# Redesigning a minibinder against an Aeropyrum ZPR1-type zinc finger protein

The target is a ZPR1-type zinc finger domain-containing protein from Aeropyrum, possibly one domain of it. Its binding site spans several strands, neighbouring loops and a helical stretch.

Target sequence: MGYTLNEQLTDITICPRCSAPSAIYRYSISSERSNEGVYVRIVYSMKCDICGYSESMRGSMPLSVAYKLRHLFIPRVKIALEKTYLLAEKLEKRA

Starting binder, 92 residues in three helices: MEELSVEEVIELLKEVAKDVAGFSFDFIEEFLRRMYRLLELAKRELEEYERKKRKGEEFSPEERRRAEFAEMIVRRIGRRLEAWRREKRSSS

Computed backbone of the complex, before any changes:
């Protein structure tokens, strides 16, 4: 229970069906500890205001992988991942 | 320096994931393909806008807003991909 990352944000998207611009309505990222280490959970969903298309994706990845991919996320998430990763690294060295 | 295709970026990301046991790459691959699709769609919108502008065509306020949004998408997604590419090159 040493790591905490919990962000709920919007990001920019274009509808894959009609190409209309639309916003991601929910983009949450959180961290959790498990038997196998610290994981980052991402939930993404969007809905197109023009054609009604909707989709969602969810996934999890180890914190180390999320850190290596940090530049692919929006700046707020990138900063949160950097802080979480550095804290996790410090705690592991002290243990 | 040539732009990497989505397939080339996916192969590079598989190297990132290689050493992590039990990790499924499917989410990251789908996420990347969506980012590249968004980038491609936005670039096509901008190319059409610029083509019409060079012909002297008039634009509705809605057409201008779509072009501005497409430009923002290209800028934001492009920055994220380029930052990741720079990080990958410096760590290899």
């Amino acid at each position: 229970m040493g790591y905490t990352l919990n962000e709920q944000l919007t990001d920019i998207t274009i509808c894959p069906r009609c190409s209309a611009p639309s916003a991601i309505y929910r983009y949450s990222i959180s961290s959790e500890r498990s038997n196998e280490g610290v994981y980052v959970r991402i939930v993404y969903s969007m809905k197109c205001d023009i054609c009604g298309y909707s989709e969602s994706m969810r996934g999890s990845m180890p914190l180390s992988v999320a850190y290596k991919l940090r530049h692919l996320f929006i700046p707020r998430v990138k900063i949160a991942l950097e802080k979480t990763y550095l804290l996790a690294e410090k705690l592991e060295k002290r243990a | 320096m040539e732009e990497l295709s989505v397939e080339e970026v996916i192969e590079l990301l598989k190297e990132v994931a290689k050493d992590v046991a039990g990790f499924s790459f499917d989410f990251i691959e789908e996420f990347l393909r969506r980012m590249y699709r968004l980038l491609e769609l936005a670039k096509r919108e901008l190319e059409e806008y610029e083509r019409k502008k060079r012909k002297g065509e008039e634009f509705s306020p809605e057409e201008r807003r779509r072009a501005e949004f497409a430009e923002m998408i290209v800028r934001r997604i492009g920055r994220r991909l380029e930052a990741w590419r720079r990080e990958k090159r410096s760590s290899s």

All structures were computed, and each binding change reflects how a structure prediction model rated the variant's interface, not a measurement. Every substitution was in the binder, and each variant was built on and compared with the current lead, the best design so far.

## 1. F31H

F31H, in helix 2, came out ahead in the prediction and became the current lead. Phenylalanine had only grazed target L72 and F73. Histidine rested against F73 and hydrogen-bonded to the L72 backbone, so a ring with polar atoms may have suited this spot.

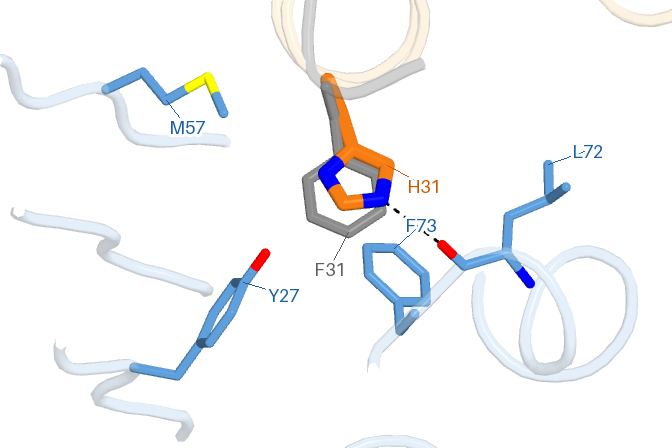
F31H near target Y27, M57, L72 and F73, with the old side chain gray, the new one orange and target residues blue. Each close-up shows one of several predicted models, with close polar atoms joined by dashes; some don't hold up in repeat predictions, and the text doesn't count them.

## 2. E30R and W84F

The prediction put E30R with W84F ahead, and both were kept. In helix 2, arginine retained glutamate's contact with target M57 and added a hydrogen bond to the S56 backbone. In helix 3, the smaller phenylalanine reached target L69 as well as L72. Binder S24 also gained hydrogen bonds to target S60. Neither substitution could be credited alone.

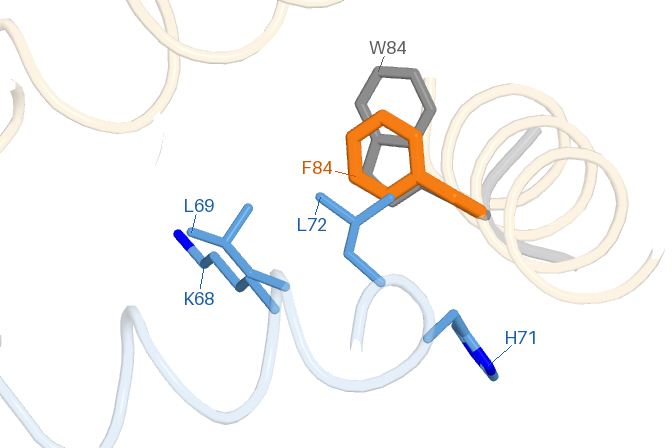
W84F beside target K68, L69, H71 and L72.

## 3. L81I and F84M

Two helix 3 substitutions, L81I and F84M, came out behind in the prediction and were dropped. Position 81 lost its faint contact with target L72, while methionine kept L69 and L72 and added H71. More telling, perhaps, binder S24 lost its backbone-to-backbone hydrogen bond with target S60.

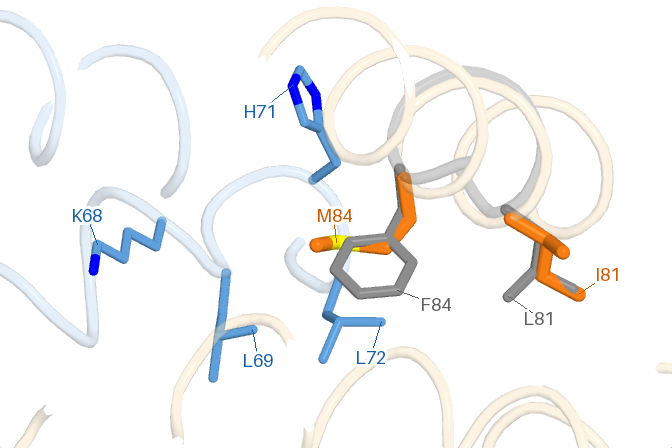
F84M and L81I with target K68, L69, H71 and L72.

## 4. L13V

With L13V in helix 1, the design moved ahead in the prediction, giving a new lead. Valine lay against target L69 just as leucine had, so the contacts did not explain the gain.

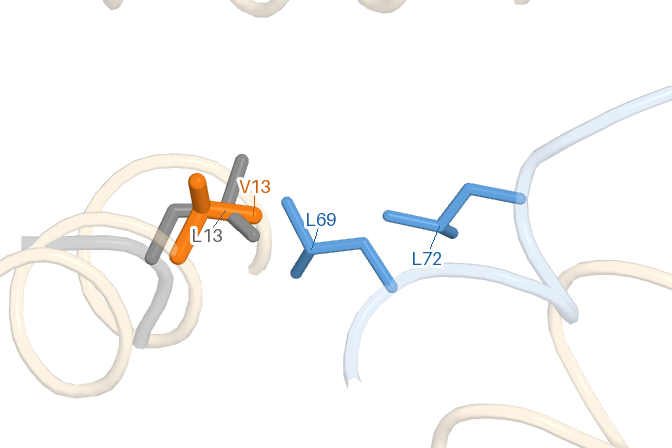
L13V near target L69 and L72.

## 5. I28Q, I73V and F84Y

Combining I28Q, I73V and F84Y left the variant far behind in the prediction, and it was discarded. The model could not place it reliably on the target. In the lead, binder I28 had touched target L69 and F73, I73 had touched T13, and F84 had covered L69 and L72. Adding polar groups at two hydrophobic contacts was a plausible cause, though neither was tested alone.

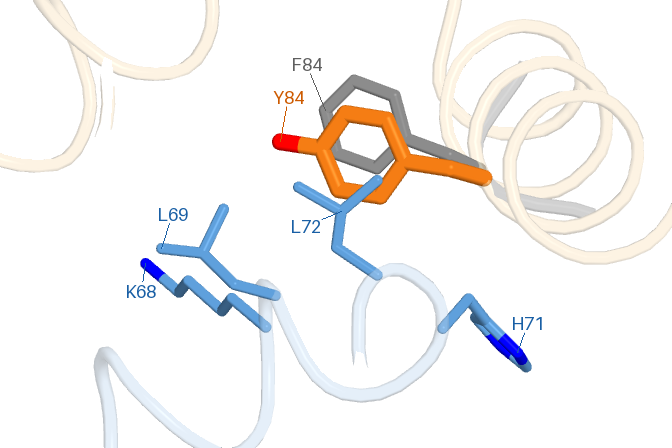
F84Y with target K68, L69, H71 and L72.

## 6. V20E

V20E, in the loop after helix 1, came out about level in the prediction, so the lead stood. Valine had contacted target P62 and V65, whereas glutamate kept only V65. The P62 contact appeared dispensable.

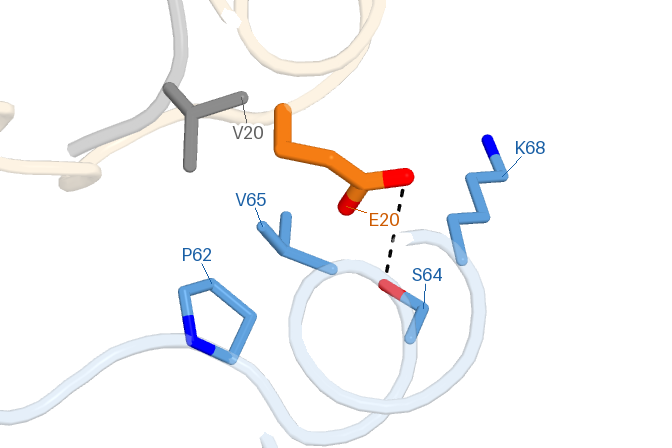
V20E near target P62, S64, V65 and K68.

## 7. I28M and R34L

The helix 2 pair I28M and R34L came out ahead in the prediction and was carried forward. The flexible methionine kept isoleucine's contacts with target L69 and F73 and added M61 and L72. Leucine gave up arginine's hydrogen bonds to target Y27 and Y44 and its salt bridge to E55, nestling against P16 and Y44.

Binder R30 took over the E55 bridge, while binder H31 lost its backbone hydrogen bond to target L72. Broader nonpolar contact may have outweighed the polar losses.

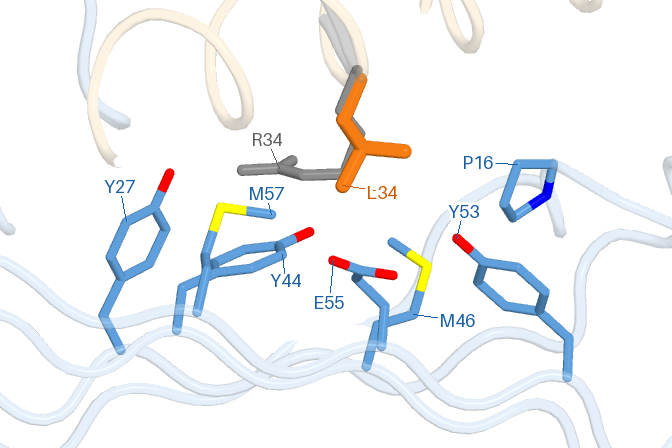
R34L among target P16, Y27, Y44, M46, Y53, E55 and M57.

## 8. S24M

On its own, the loop substitution S24M fell far behind in the prediction and was rejected. Serine had sat against target G59 and bonded to the S60 backbone, including through its own backbone. Methionine merely brushed S60. Its longer side chain, lacking a hydroxyl, probably prevented the close approach those bonds required.

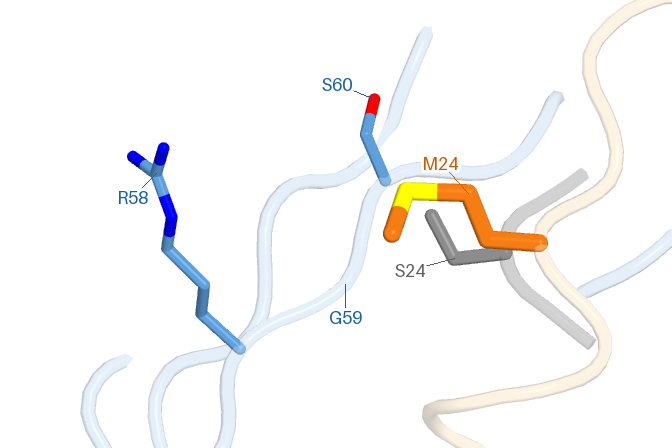
S24M beside target R58, G59 and S60.

## 9. V9Q, L34F and R76F

V9Q, L34F and R76F together finished far behind in the prediction, and none was kept. Glutamine in helix 1 lost valine's contact with target L72. At position 34, phenylalanine held Y44 but traded P16 for M46, and at position 76 in helix 3 the salt bridge to target D11 disappeared. The damage could not be assigned to one substitution.

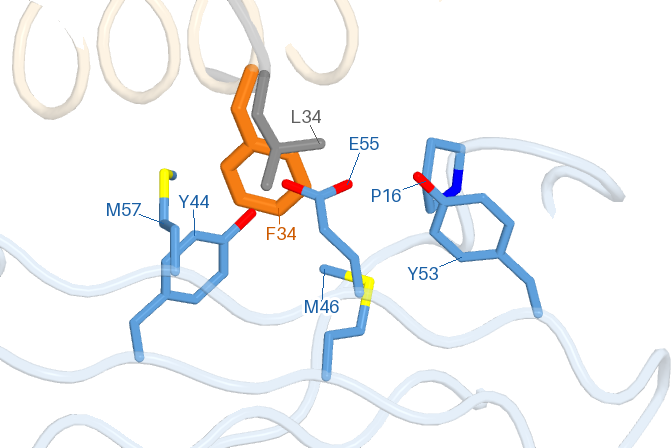
L34F among target P16, Y44, M46, Y53, E55 and M57.

## 10. F69M

The prediction placed F69M, in helix 3, roughly even with the current lead, which was retained. Methionine preserved the ring's contacts with target T13, I14 and P21, losing I12. This patch did not seem to require an aromatic side chain.

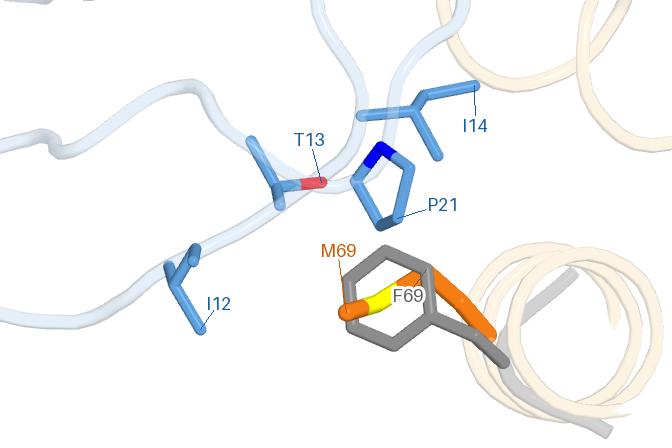
F69M with target I12, T13, I14 and P21.

## 11. F59P

F59P came out neither ahead nor behind in the prediction and was not adopted. In the loop between helices 2 and 3, neither residue made lasting contact with the target.

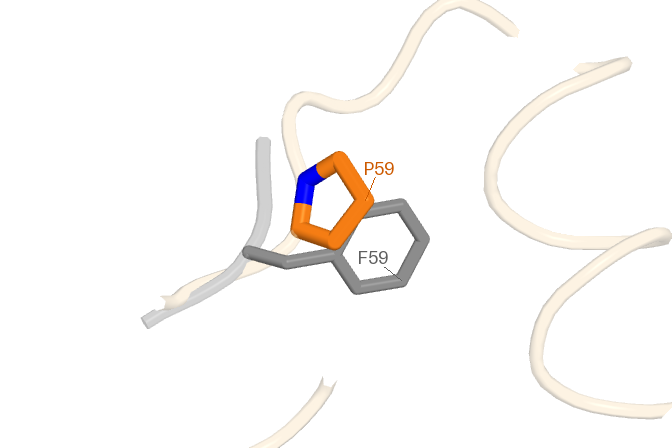
F59P, with no target residue close enough to be drawn.

## 12. M28Q and R80F

Pairing M28Q with R80F put the variant far behind in the prediction, so the lead was unchanged. No dependable binding pose emerged. Binder M28 had lain among target M61, L69, L72 and F73, and R80, in helix 3, against F73 and I74. This second setback involving glutamine at 28 suggested that the hollow disfavored an amide, although R80F may also have contributed.

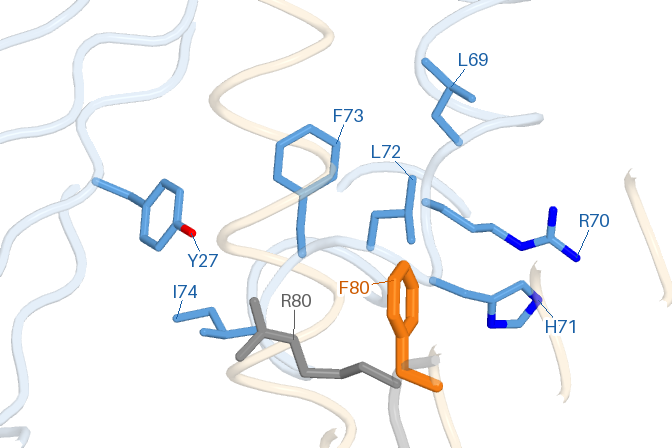
R80F, with the variant laid onto the earlier design's pose, near target Y27, L69, R70, H71, L72, F73 and I74.

## 13. V16I, L41T and R76D

V16I, L41T and R76D came out ahead in the prediction, and all three entered the lead. Isoleucine in helix 1 kept valine's contacts with target K68 and L69. In helix 2, threonine retained I14 and P16 and added S19, perhaps because a small polar side chain suited that loop. Aspartate gave up the salt bridge to target D11 and only skimmed P75, so that bridge was evidently not essential. Individual contributions remained unresolved.

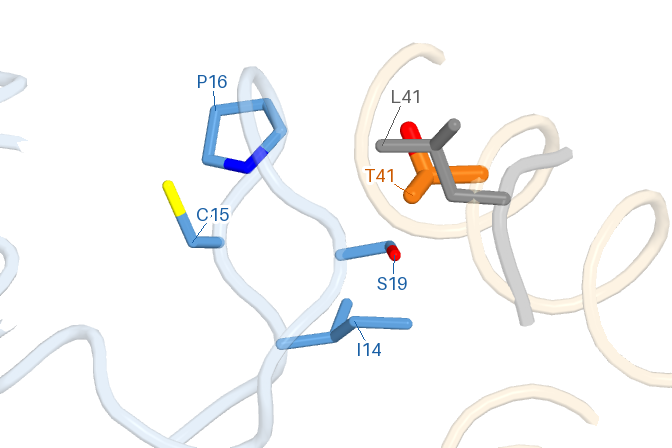
L41T near target I14, C15, P16 and S19.

## 14. A83S

In helix 3, A83S stayed about level in the prediction and was set aside. Both residues touched target H71, and the hydroxyl brought no new interaction.

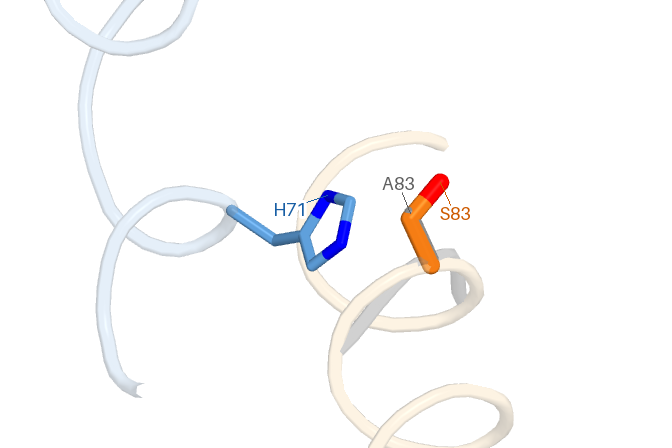
A83S beside target H71.

## 15. L81V and A83H

L81V with A83H roughly tied the current lead in the prediction and did not replace it. Valine lost leucine's marginal contact with target L72, while histidine met H71 as alanine had. Position 83 apparently had room for a ring.

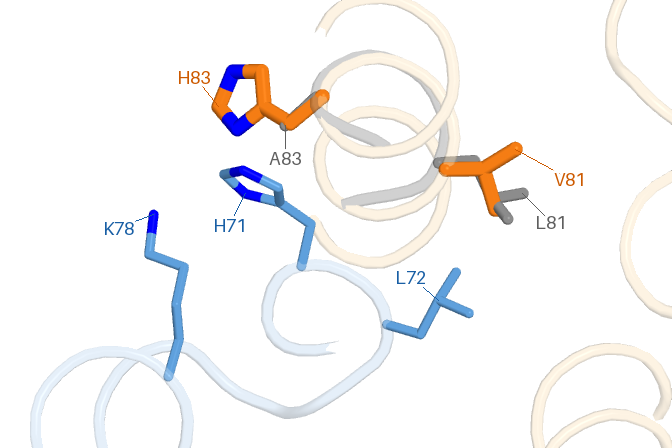
A83H and L81V with target H71, L72 and K78.

## 16. V9A, I16V and H31F

The prediction showed little difference for V9A, I16V and H31F, so the lead was kept. Alanine no longer reached target L72, and valine maintained K68 and L69. Phenylalanine lost histidine's hydrogen bond to target Y27 but touched Y27, Y44, M57 and F73. In this changed setting, wider packing may have offset the lost bond.

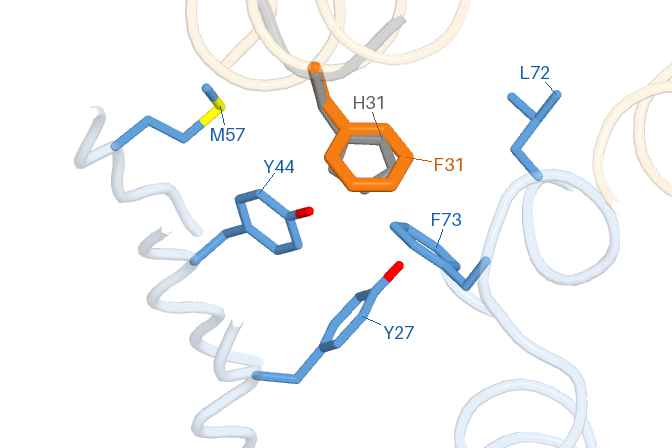
H31F among target Y27, Y44, M57, L72 and F73.

## 17. V20E and F69W

Together, V20E and F69W came out about even in the prediction and were not taken forward. Glutamate again kept target V65 without P62. Tryptophan covered the same I12, T13, I14 and P21 as phenylalanine, so its bulk reached no new partner.

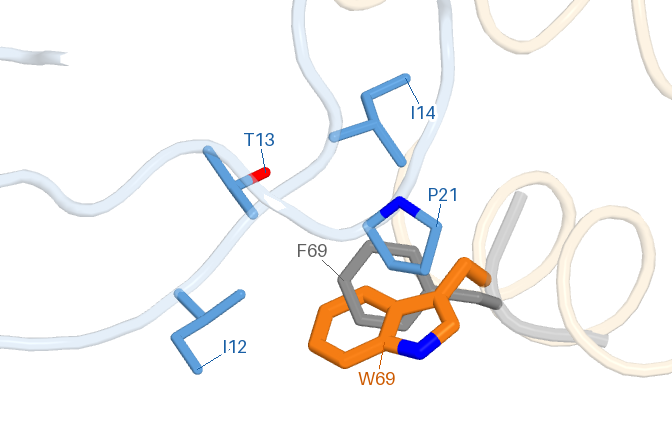
F69W with target I12, T13, I14 and P21.

## What this target wants from a binder

Variant 13 was the overall best, far ahead of the start in the prediction and with a confidently modelled interface. It carried L13V, V16I, I28M, E30R, F31H, R34L, L41T, R76D and W84F.

Final sequence: MEELSVEEVIELVKEIAKDVAGFSFDFMERHLRLMYRLLETAKRELEEYERKKRKGEEFSPEERRRAEFAEMIVRDIGRRLEAFRREKRSSS

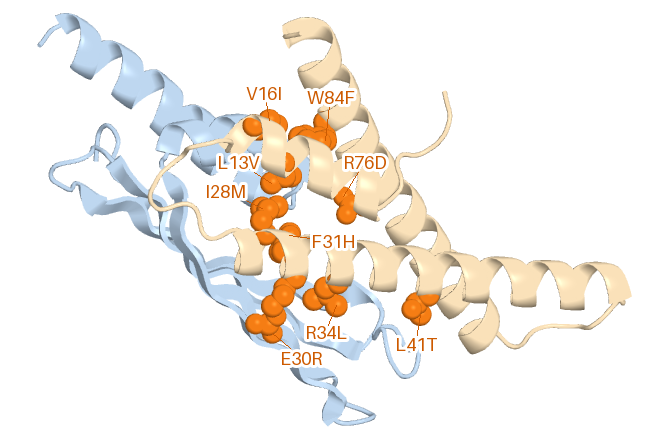
The final complex, with the target pale blue, the binder pale orange and side chains that differ from the start as orange spheres.

The predictions favored hydrophobic cover over the target's helical stretch and adjoining F73, supplied by binder V13, I16, F23, M28 and F84. On the strands, binder F27 spanned target I42, M57 and M61, and L34 met Y44 and M46. Around target I14 and P16, the best design used L38, a small T41 and a large nonpolar residue at 69, where phenylalanine, methionine and tryptophan performed similarly.

The favored polar anchors were serine at 24, bonded to the target S60 backbone, and arginine at 30, paired with target E55. Histidine at 31 helped initially, though phenylalanine later fitted too. Binder R80 bonded to the backbone of target L72 and F73, and E87 bridged to target R70, but neither was tested alone.

Positions 20, 59 and 83 tolerated the substitutions tried. The predictions argued most clearly against a long nonpolar side chain at 24 and, with less certainty because other substitutions came along, against glutamine at 28, tyrosine at 84 and phenylalanine at 34 or 80.